Substitutions in a minibinder against an Escherichia coli leucine-rich repeat protein

The target, a leucine-rich repeat domain-containing protein from Escherichia coli, had this sequence: NNLTEFPQVPDGITLISVNNNLISHIDSFPPKAKIISICHNKLSEIPTIPDTAKVFDCSENNIKEIRWFPKNLKEVHIEYNKIEVIPAIPGNLKLLFMECNPIKEAFLMPWTLTDITYEISQRKYIVTNPDDYDKYSDMVKKYVIDGEDHLIKYYM

The starting design was a minibinder of 68 residues: MELEPFKFRKDENGDLVYPDDGFFDPERFADERDRRRYRRLLRWIYRLLDEEDEVDGYIVDRPDFKED

In silico complex, binder last:
Amino acid sequence: NNLTEFPQVPDGITLISVNNNLISHIDSFPPKAKIISICHNKLSEIPTIPDTAKVFDCSENNIKEIRWFPKNLKEVHIEYNKIEVIPAIPGNLKLLFMECNPIKEAFLMPWTLTDITYEISQRKYIVTNPDDYDKYSDMVKKYVIDGEDHLIKYYM
Amino acid sequence: MELEPFKFRKDENGDLVYPDDGFFDPERFADERDRRRYRRLLRWIYRLLDEEDEVDGYIVDRPDFKED
Repeated sequence: NNLTEFPQVPDGITLISVNNNLISHIDSFPPKAKIISICHNKLSEIPTIPDTAKVFDCSENNIKEIRWFPKNLKEVHIEYNKIEVIPAIPGNLKLLFMECNPIKEAFLMPWTLTDITYEISQRKYIVTNPDDYDKYSDMVKKYVIDGEDHLIKYYM
Repeated sequence: MELEPFKFRKDENGDLVYPDDGFFDPERFADERDRRRYRRLLRWIYRLLDEEDEVDGYIVDRPDFKED
């Protein structure tokens, strides 16, 4: 049967996955977790993501806010939620999947983020710094900066 | 605690040791998003095992499976 509560797990767990359940609340993540996958649940908020996290996937929930991304994250999936604001992108983050969210504020995509997945309606909120053009990955240059018109906005 | 952690590790050939119930075969999942998600999870487990001898995993996912 599907879980309605986030399980109690030993503090030493480095990988936790509870996808496709009915979880609506999480008090805290395991403090040493490196991989956290909580996709396809009923969450409207999440607790602090531990500093150990390298992969965080909370896609397919009803999450409205993520307060910050901790420094060691490499890959983040937040698609299919109710998120309006993307928090500052930390320097180790390489991949961000954010489609199907009601984004309403611009955010800076630093050159250290090598790829971003978004729907067309969100592209206008992705800001790149033209002073760093040569530092952006070829993927970002081709599809985000130089691709279709017109979403290159100077960081203001 | 209802479920016991699984300690992922590589065997002597470098292959990932799985729970024997077939749960980690993503091609058995009915939904393509679940299949992609589990392939990604497996890649990250392999990457962590490049740095550690074991990965203490706790997995209680409930994907739909394809029919036989």

The site spread across the target's strands and neighbouring loops. The binder's second strand paired with the backbone of target Thr14, Leu15 and Ser17, and the loop after it ran past target Asn19 and Asn21. The binder's helix laid hydrophobic side chains on target Leu15, Ile35 and Val55 and reached target Asp57, Glu60 and Glu75 with arginines.

Every structure and outcome here came from computational prediction, and nothing was measured in the laboratory. Each variant was compared with the reference, meaning the best design up to that point. All substitutions were in the binder.

The first variant changed Ile59 to Val in the second strand, where the isoleucine had rested on target Leu15 and Ser17. Predicted binding was essentially unchanged, and the starting design remained the reference. Valine kept the contact with Ser17 and gave up Leu15. Both side chains are β-branched and suit a strand, so the extra carbon probably contributed little.

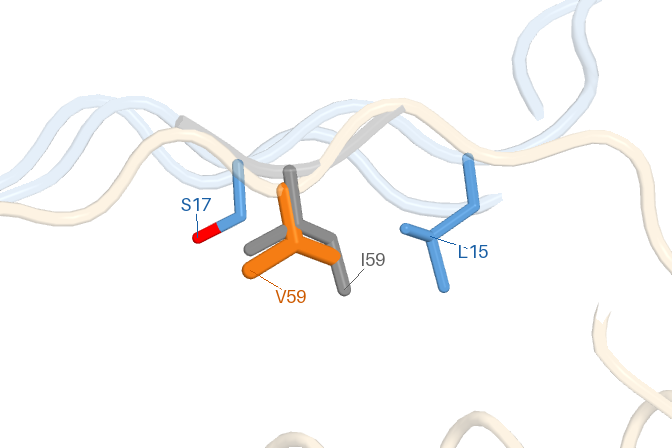
Ile59 to Val beside target Leu15 and Ser17, with the old side chain in gray, the new one in orange and target residues in blue. Throughout, dashed lines are the polar contacts of just the one model drawn; only those that persist from model to model count as bonds in the text.

Earlier in the same strand came Asp56 to Val. The aspartate had touched target Ile13, and its backbone had hydrogen-bonded to target Thr14 and Leu15. This was predicted to weaken binding severely, and the binder could no longer be placed on the target with confidence. Valine can make the same backbone bonds, so the old contacts did not explain the loss; perhaps it disfavoured the local shape needed for pairing.

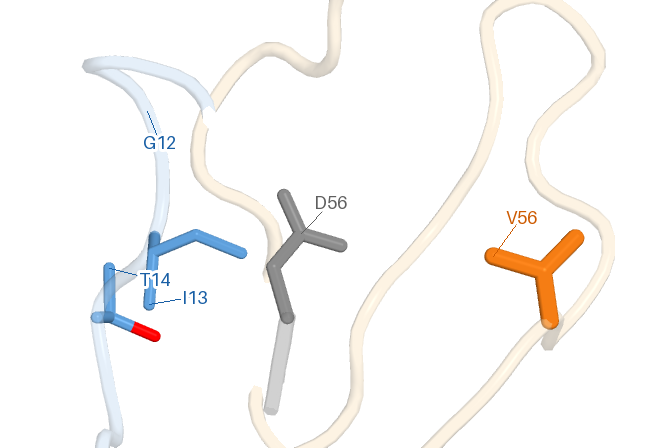
Asp56 to Val, laid onto the earlier design's pose, with target Gly12, Ile13 and Thr14.

Val60 to Ala shortened a residue just past the strand, whose side chain had touched target Leu3 and whose backbone had bonded to target Ser17 and Asn21. The substitution was predicted to strengthen binding, and this variant became the reference. Alanine lost the Leu3 contact but kept the backbone bonds, while binder Arg33 gained packing against target Glu60. A smaller side chain may have let this stretch of backbone settle more comfortably.

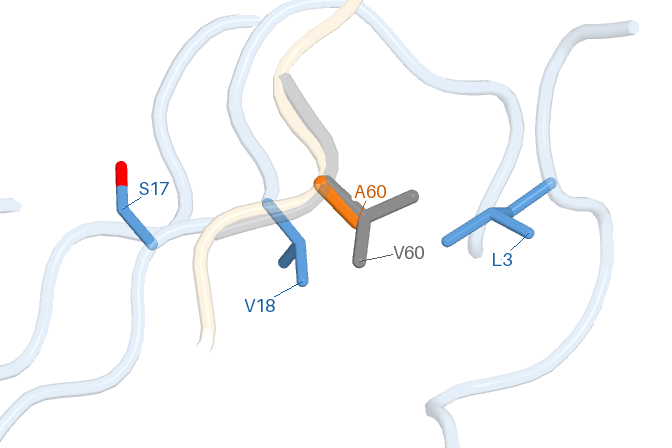
Val60 to Ala with target Leu3, Ser17 and Val18.

The next variant combined Pro5 to Val, Val55 to His and Asp61 to Ala. The proline had lain against target Pro10 and Ile13, the valine against target Leu15, and the aspartate had hydrogen-bonded to target Ser17, Asn19 and the backbone of Val18 and Asn19. Together they were predicted to be very damaging. Binder His55 found a hydrogen bond to target Thr14, but Val5 and Ala61 only grazed the target. Removing the aspartate's polar network was a plausible cause, though it could not be separated from the other changes.

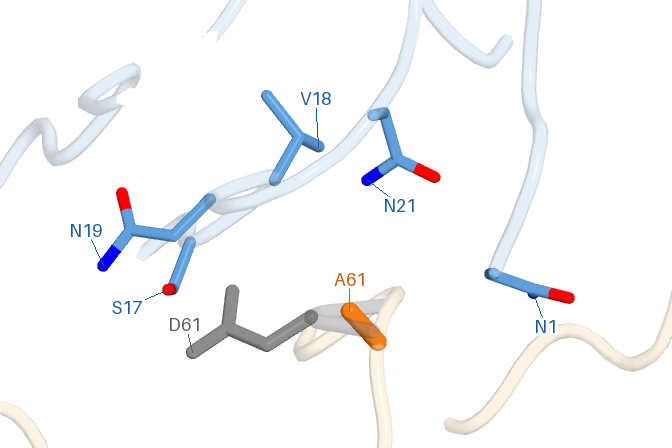
Asp61 to Ala with target Asn1, Ser17, Val18, Asn19 and Asn21.

Arg62 to Asn altered the following loop residue, which had bonded to the backbone of target Asn1 and Asn19 and lain along Asn2 and Asn20. Binding was predicted to weaken. The asparagine kept the backbone bond to Asn19 and bonded to Asn2, and binder Phe65 moved against the target's asparagines, but the bond to Asn1 was gone. Arginine's length and guanidinium group may have suited this polar corner better.

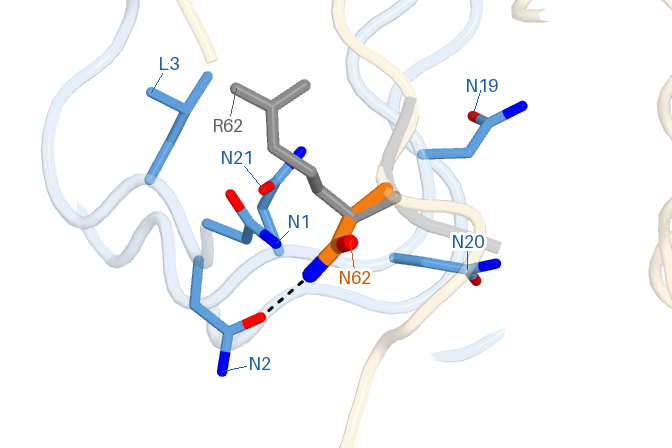
Arg62 to Asn with target Asn1, Asn2, Leu3, Asn19, Asn20 and Asn21.

In the helix, Asp34 to Phe replaced a residue that had hydrogen-bonded to target Asn20. The prediction was for weaker binding. The ring leaned on Asn20 instead, and binder Arg33 lost its packing on target Glu60. A large hydrophobic group was probably a poor partner for an exposed amide.

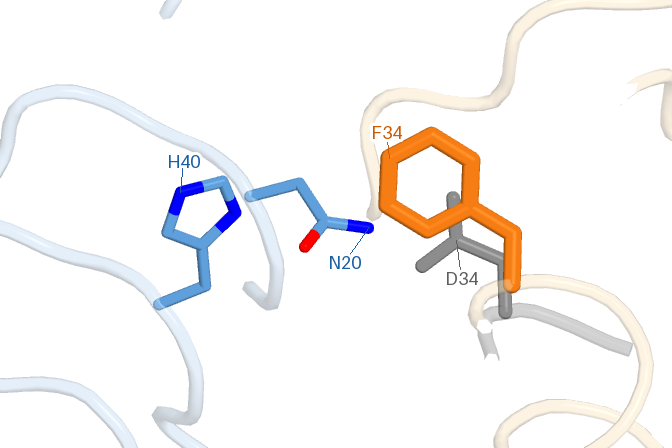
Asp34 to Phe with target Asn20 and His40.

Tyr58 to Arg changed the middle of the second strand. The tyrosine had nestled among target Pro7, Val9, Ile13 and Ile16 while its backbone paired with target Leu15 and Ser17. This was predicted to weaken binding drastically, and no reliable placement of the binder emerged. The likely reason was that a flexible, charged side chain could not stand in for an aromatic ring on that hydrophobic patch.

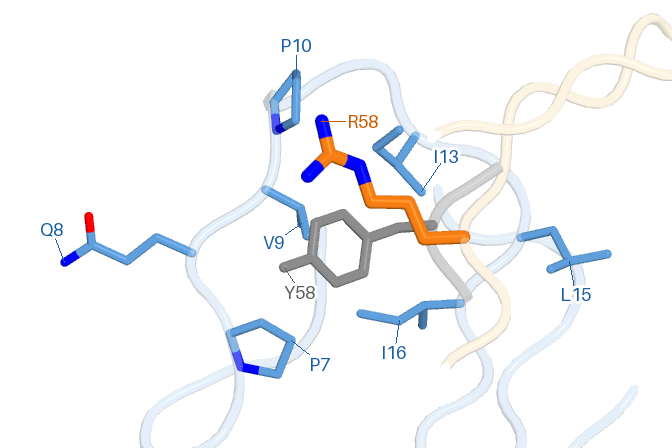
Tyr58 to Arg with target Pro7, Val9, Ile13, Ile16 and their neighbours.

Pro5 to Gly, Arg37 to Pro and Ala60 to Gln were made together. Pro5 had touched target Pro10 and Ile13, Arg37 had touched target Cys39 and formed a salt bridge with target Glu60, and Ala60 had bonded through its backbone. The combination was predicted to be highly damaging. Glutamine kept those bonds and reached target Leu3, but neither Gly5 nor Pro37 held a lasting contact, and binder Arg33 also lost its salt bridge to Glu60. Proline may have distorted the helix as well as removing a charge, although no one substitution could be blamed.

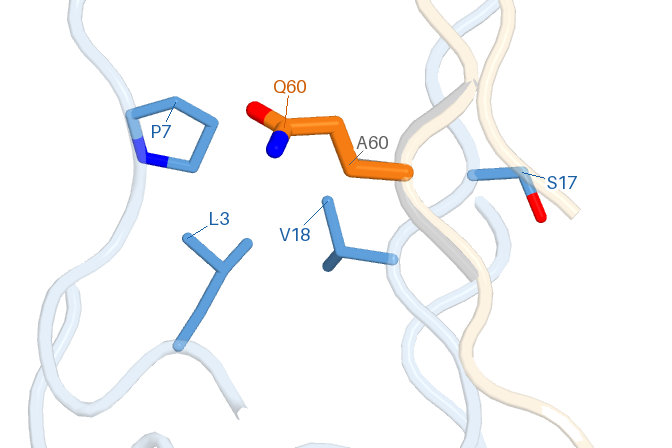
Ala60 to Gln with target Leu3, Pro7, Ser17 and Val18.

Another variant carried Arg40 to Met, Leu41 to Arg and Gly57 to Val. The arginine had paired with target Asp57 and touched His77, the leucine had covered target Leu15, and the glycine had only brushed target Ile13 and Leu15. These were predicted to weaken binding. Met40 lay on target Val55, Glu75 and His77, Arg41 bonded to target Ser17, and Val57 met target Leu15. The new contacts apparently did not repay the loss of a salt bridge and the leucine's packing, though the individual costs were unresolved.

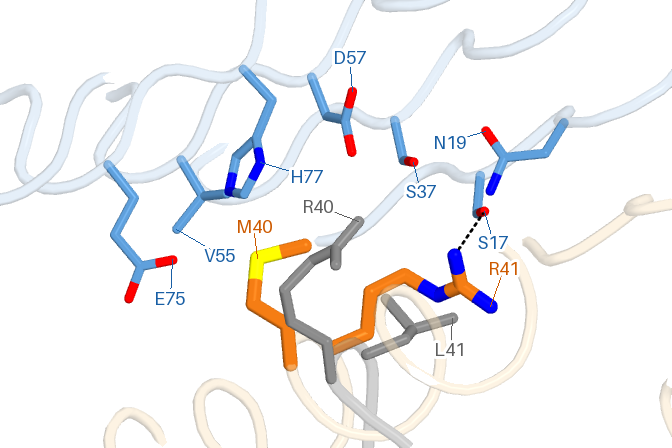
Arg40 to Met and Leu41 to Arg with target Ser17, Val55, Asp57, Glu75, His77 and nearby residues.

Glu12 to Ala came with Asp56 to Arg and Tyr58 to Leu. The glutamate had made no persistent contact, whereas the other two had paired with the target strand, with Tyr58 also covering the patch around target Val9. Predicted binding fell sharply, and the complex had no dependable arrangement. Positions 56 and 58 had each proved sensitive alone, so this did not show whether leucine by itself could replace the ring.

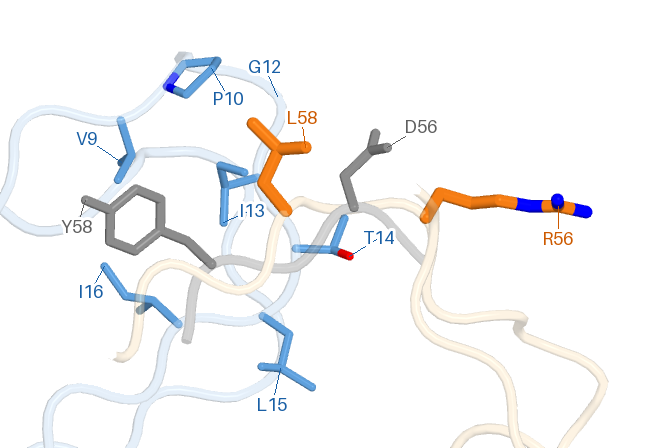
Tyr58 to Leu and Asp56 to Arg with target Val9, Ile13, Thr14, Leu15, Ile16 and nearby residues.

The following variant joined Arg40 to Lys, Ile59 to Val and Phe65 to Tyr. Arg40 had engaged target Asp57 and His77, Ile59 had touched target Leu15 and Ser17, and Phe65 had no steady partner. The set was predicted to be advantageous and became the reference, with Ala60 retained. Lys40 kept the salt bridge to Asp57 without touching His77, Val59 rested on Ser17, and Tyr65 made no steady contact either. Binder Arg62 gained a backbone hydrogen bond to target Asn20. The contacts offered no clear explanation, and although Val59 had been neutral earlier, the gain could only be assigned to the set.

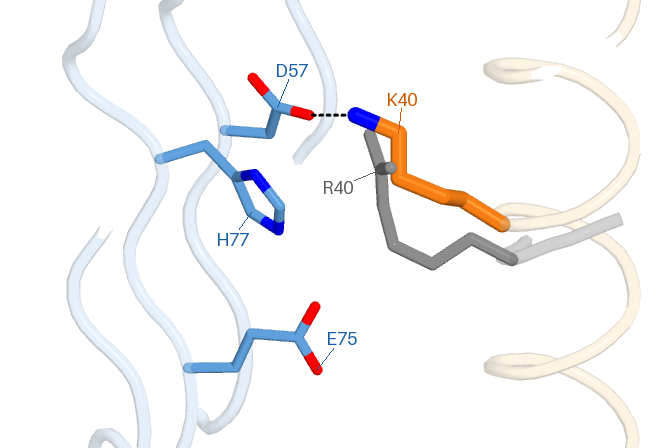
Arg40 to Lys with target Asp57, Glu75 and His77.

On that background, Glu2 to Arg, Gly57 to Ala and Ala60 to Ile were tested. Glu2 had no regular contact, Gly57 had skimmed target Ile13 and Leu15, and Ala60 had bonded through its backbone to target Ser17 and Asn21. The variant was predicted to bind more weakly. Arg2 found no partner, Ala57 touched target Leu15, and Ile60 reached target Leu3, Pro7 and Val18. Binder Arg62, however, lost its bond to target Asn20 and its contact with Asn21, so the added bulk may have shifted the loop.

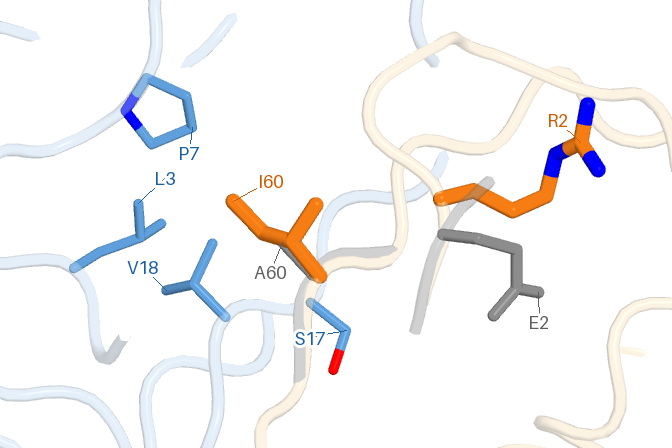
Ala60 to Ile and Glu2 to Arg, with target Leu3, Pro7, Ser17 and Val18.

Asp56 to Pro, Gly57 to Ala and Ala60 to Val then altered three residues along the paired segment, which had run from target Ile13 to Asn21. They were predicted to be tolerated, with about the same binding, and the reference stayed as it was. Pro56 touched target Ile13 and Thr14 and preserved the backbone pairing, Ala57 touched target Leu15, and Val60 touched target Leu3 and Val18. The carboxylate at position 56 was thus dispensable in this setting, consistent with backbone shape mattering more than charge.

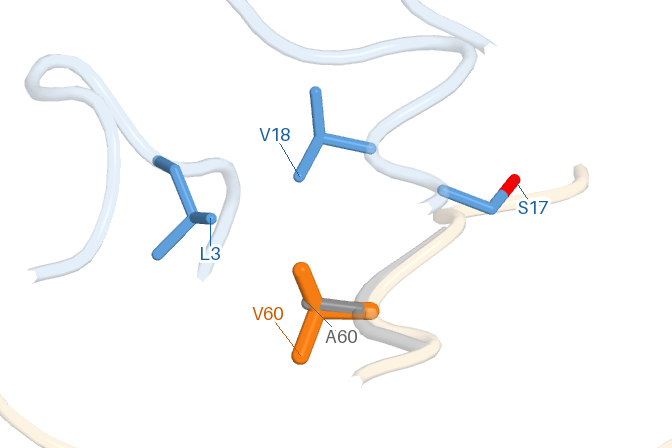
Ala60 to Val with target Leu3, Ser17 and Val18.

Ala60 to Val was also made alone, at the residue whose backbone had held target Ser17 and Asn21. Here it was predicted to weaken binding greatly. Valine again touched target Leu3 and Val18, but the bond to Asn21 disappeared, and binder Arg62 lost its hold on target Asn1, Asn2 and Asn20. The larger side chain probably unsettled the loop, a cost that Pro56, Ala57 or both seemed to have offset in the preceding variant.

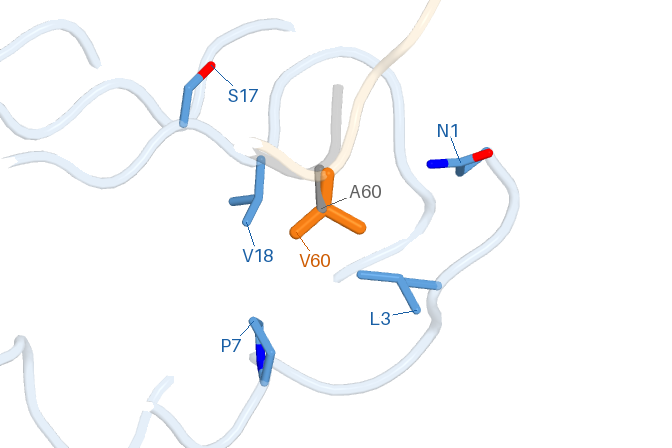
Ala60 to Val with target Asn1, Leu3, Pro7, Ser17 and Val18.

Back in the helix, Trp44 to Met replaced an indole that had spanned target Ile35, Val55, Asp57 and Glu75 and hydrogen-bonded to Glu75. This was predicted to be damaging. Methionine retained only Ile35 and Val55, and binder Arg33 lost its salt bridge to target Glu60. Tryptophan probably fitted because it offered both a broad hydrophobic face and a hydrogen-bond donor where nonpolar and acidic surfaces met.

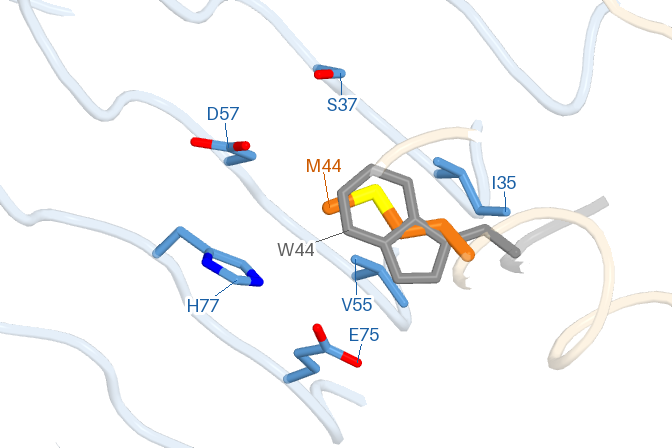
Trp44 to Met with target Ile35, Ser37, Val55, Asp57, Glu75 and His77.

Asp56 to Asn, Tyr58 to Asn and Ala60 to His changed three residues whose backbones had paired with the target, the tyrosine also covering target Pro7, Val9 and Ile13. A severe weakening was predicted, with no trustworthy binding geometry. Loss of the aromatic ring would fit the earlier results at position 58, but the other substitutions also fell at sensitive positions.

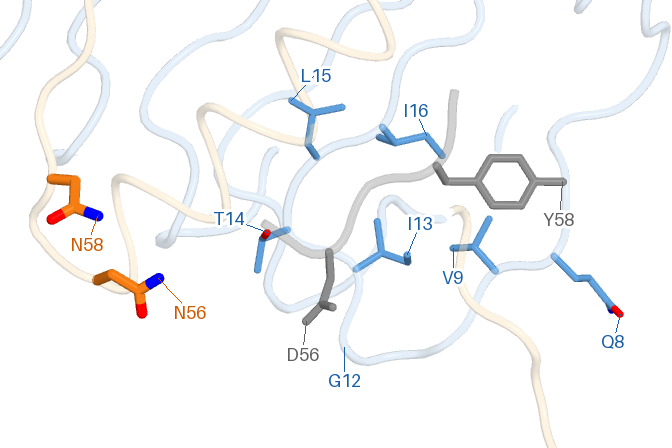
Tyr58 to Asn and Asp56 to Asn, laid onto the earlier design's pose, with target Val9, Ile13, Thr14, Leu15 and their neighbours.

Trp44 to Glu was combined with Ile45 to Phe and Arg62 to Lys. The tryptophan had stretched from target Ile35 to Glu75, the isoleucine had touched target Leu15, and the arginine had engaged the target's asparagine cluster. The result was predicted to be strongly damaging. Glu44 kept a contact with target Val55 but brought a negative charge close to target Glu75, and binder Lys40 lost its salt bridge. Phe45 still touched Leu15, while Lys62 lacked the bonds to target Asn1 and Asn20. Charge repulsion was a likely contributor, though it was not tested alone.

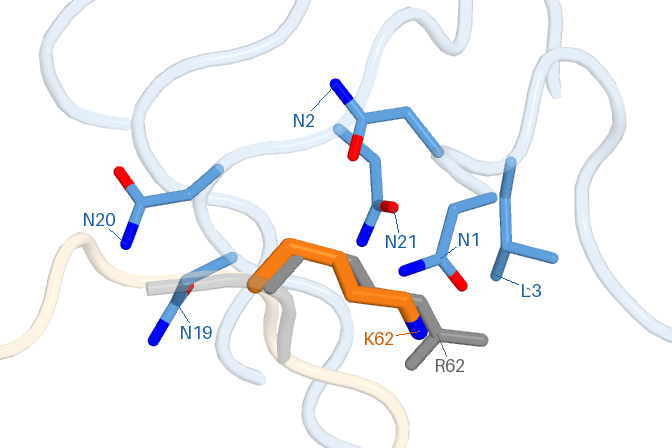
Arg62 to Lys with target Asn1, Asn2, Leu3, Asn19, Asn20 and Asn21.

Arg37 to Phe, Asp56 to Pro and Arg62 to Asn formed another variant. Arg37 had touched target Asn19 and Cys39 and paired with Glu60, Asp56 had bonded to the target strand, and Arg62 had lain among the target's asparagines. Binding was predicted to be much weaker. Pro56 kept the backbone pairing and Asn62 bonded to target Asn1, Asn2 and Asn19, but Phe37 touched only target Asn20, and neither it nor binder Arg33 formed a salt bridge with Glu60. That loss may have added to the cost already seen for Asn62 alone.

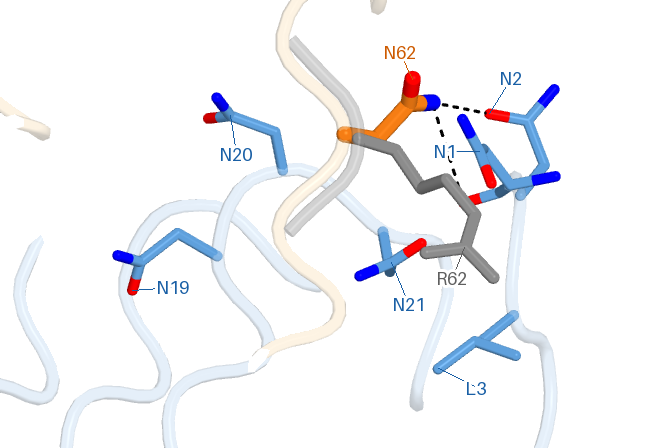
Arg62 to Asn with target Asn1, Asn2, Leu3, Asn19, Asn20 and Asn21.

Ile45 to Met changed a helix residue that had sat against target Leu15. It was predicted to weaken binding substantially. Methionine still touched Leu15, while binder Trp44 lost contact with target Asp57 and binder Arg62 lost its bond to target Asn20. These modest shifts hardly explained so large an effect; the more rigid, branched isoleucine may have helped seat the helix.

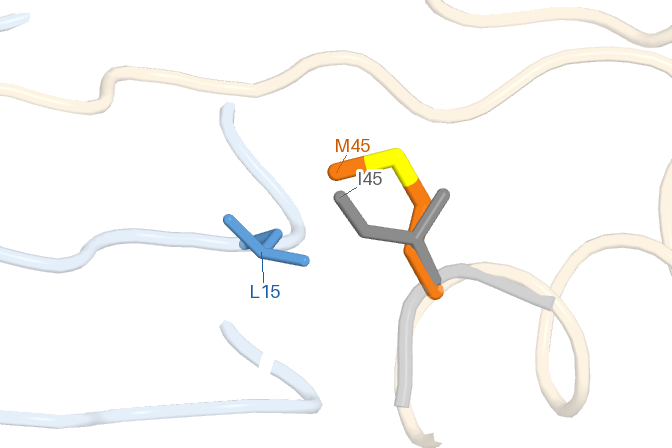
Ile45 to Met beside target Leu15.

The best design overall carried Arg40 to Lys, Ile59 to Val, Val60 to Ala and Phe65 to Tyr. It was predicted to bind far more strongly than the starting design, with a confidently modelled interface, and had this sequence: MELEPFKFRKDENGDLVYPDDGFFDPERFADERDRRRYRKLLRWIYRLLDEEDEVDGYVADRPDYKED

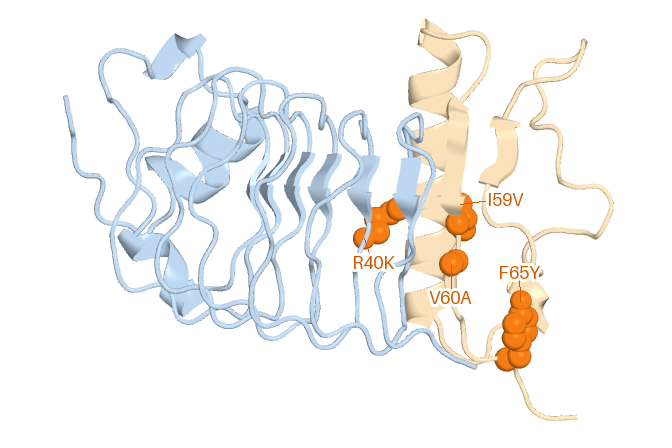
The final complex, with the target in pale blue, the binder in pale orange and the side chains that differ from the start as orange spheres.

For this target, the predictions favoured a binder strand paired with target Thr14, Leu15 and Ser17, with tyrosine at position 58 covering target Pro7, Val9 and Ile13. Position 56 worked as aspartate, or as proline in one combination, and position 59 accepted isoleucine or valine. In the following loop they favoured a small alanine at 60 and arginine at 62, with Asp61 bonding to target Ser17 and Asn19, although that aspartate was never changed alone.

On the helix, the favoured arrangement put Leu41 and Ile45 on target Leu15, Leu48 on target Ile35, and Trp44 between target Ile35, Val55 and Glu75. Positive side chains at binder positions 33, 37, 40, 43 and 47 met target Glu60, Asp57 and Glu75, while binder Glu51 and Glu52 met target Lys54 and Lys34, though most of these pairs went untested individually. The predictions argued against valine at 56, loss of the ring at 58, extra bulk at 60 on its own, phenylalanine at 34, methionine at 44 or 45, and probably a negative charge beside target Glu75. Added contacts often came with weaker predicted binding when the existing hydrogen bonds and salt bridges were disturbed.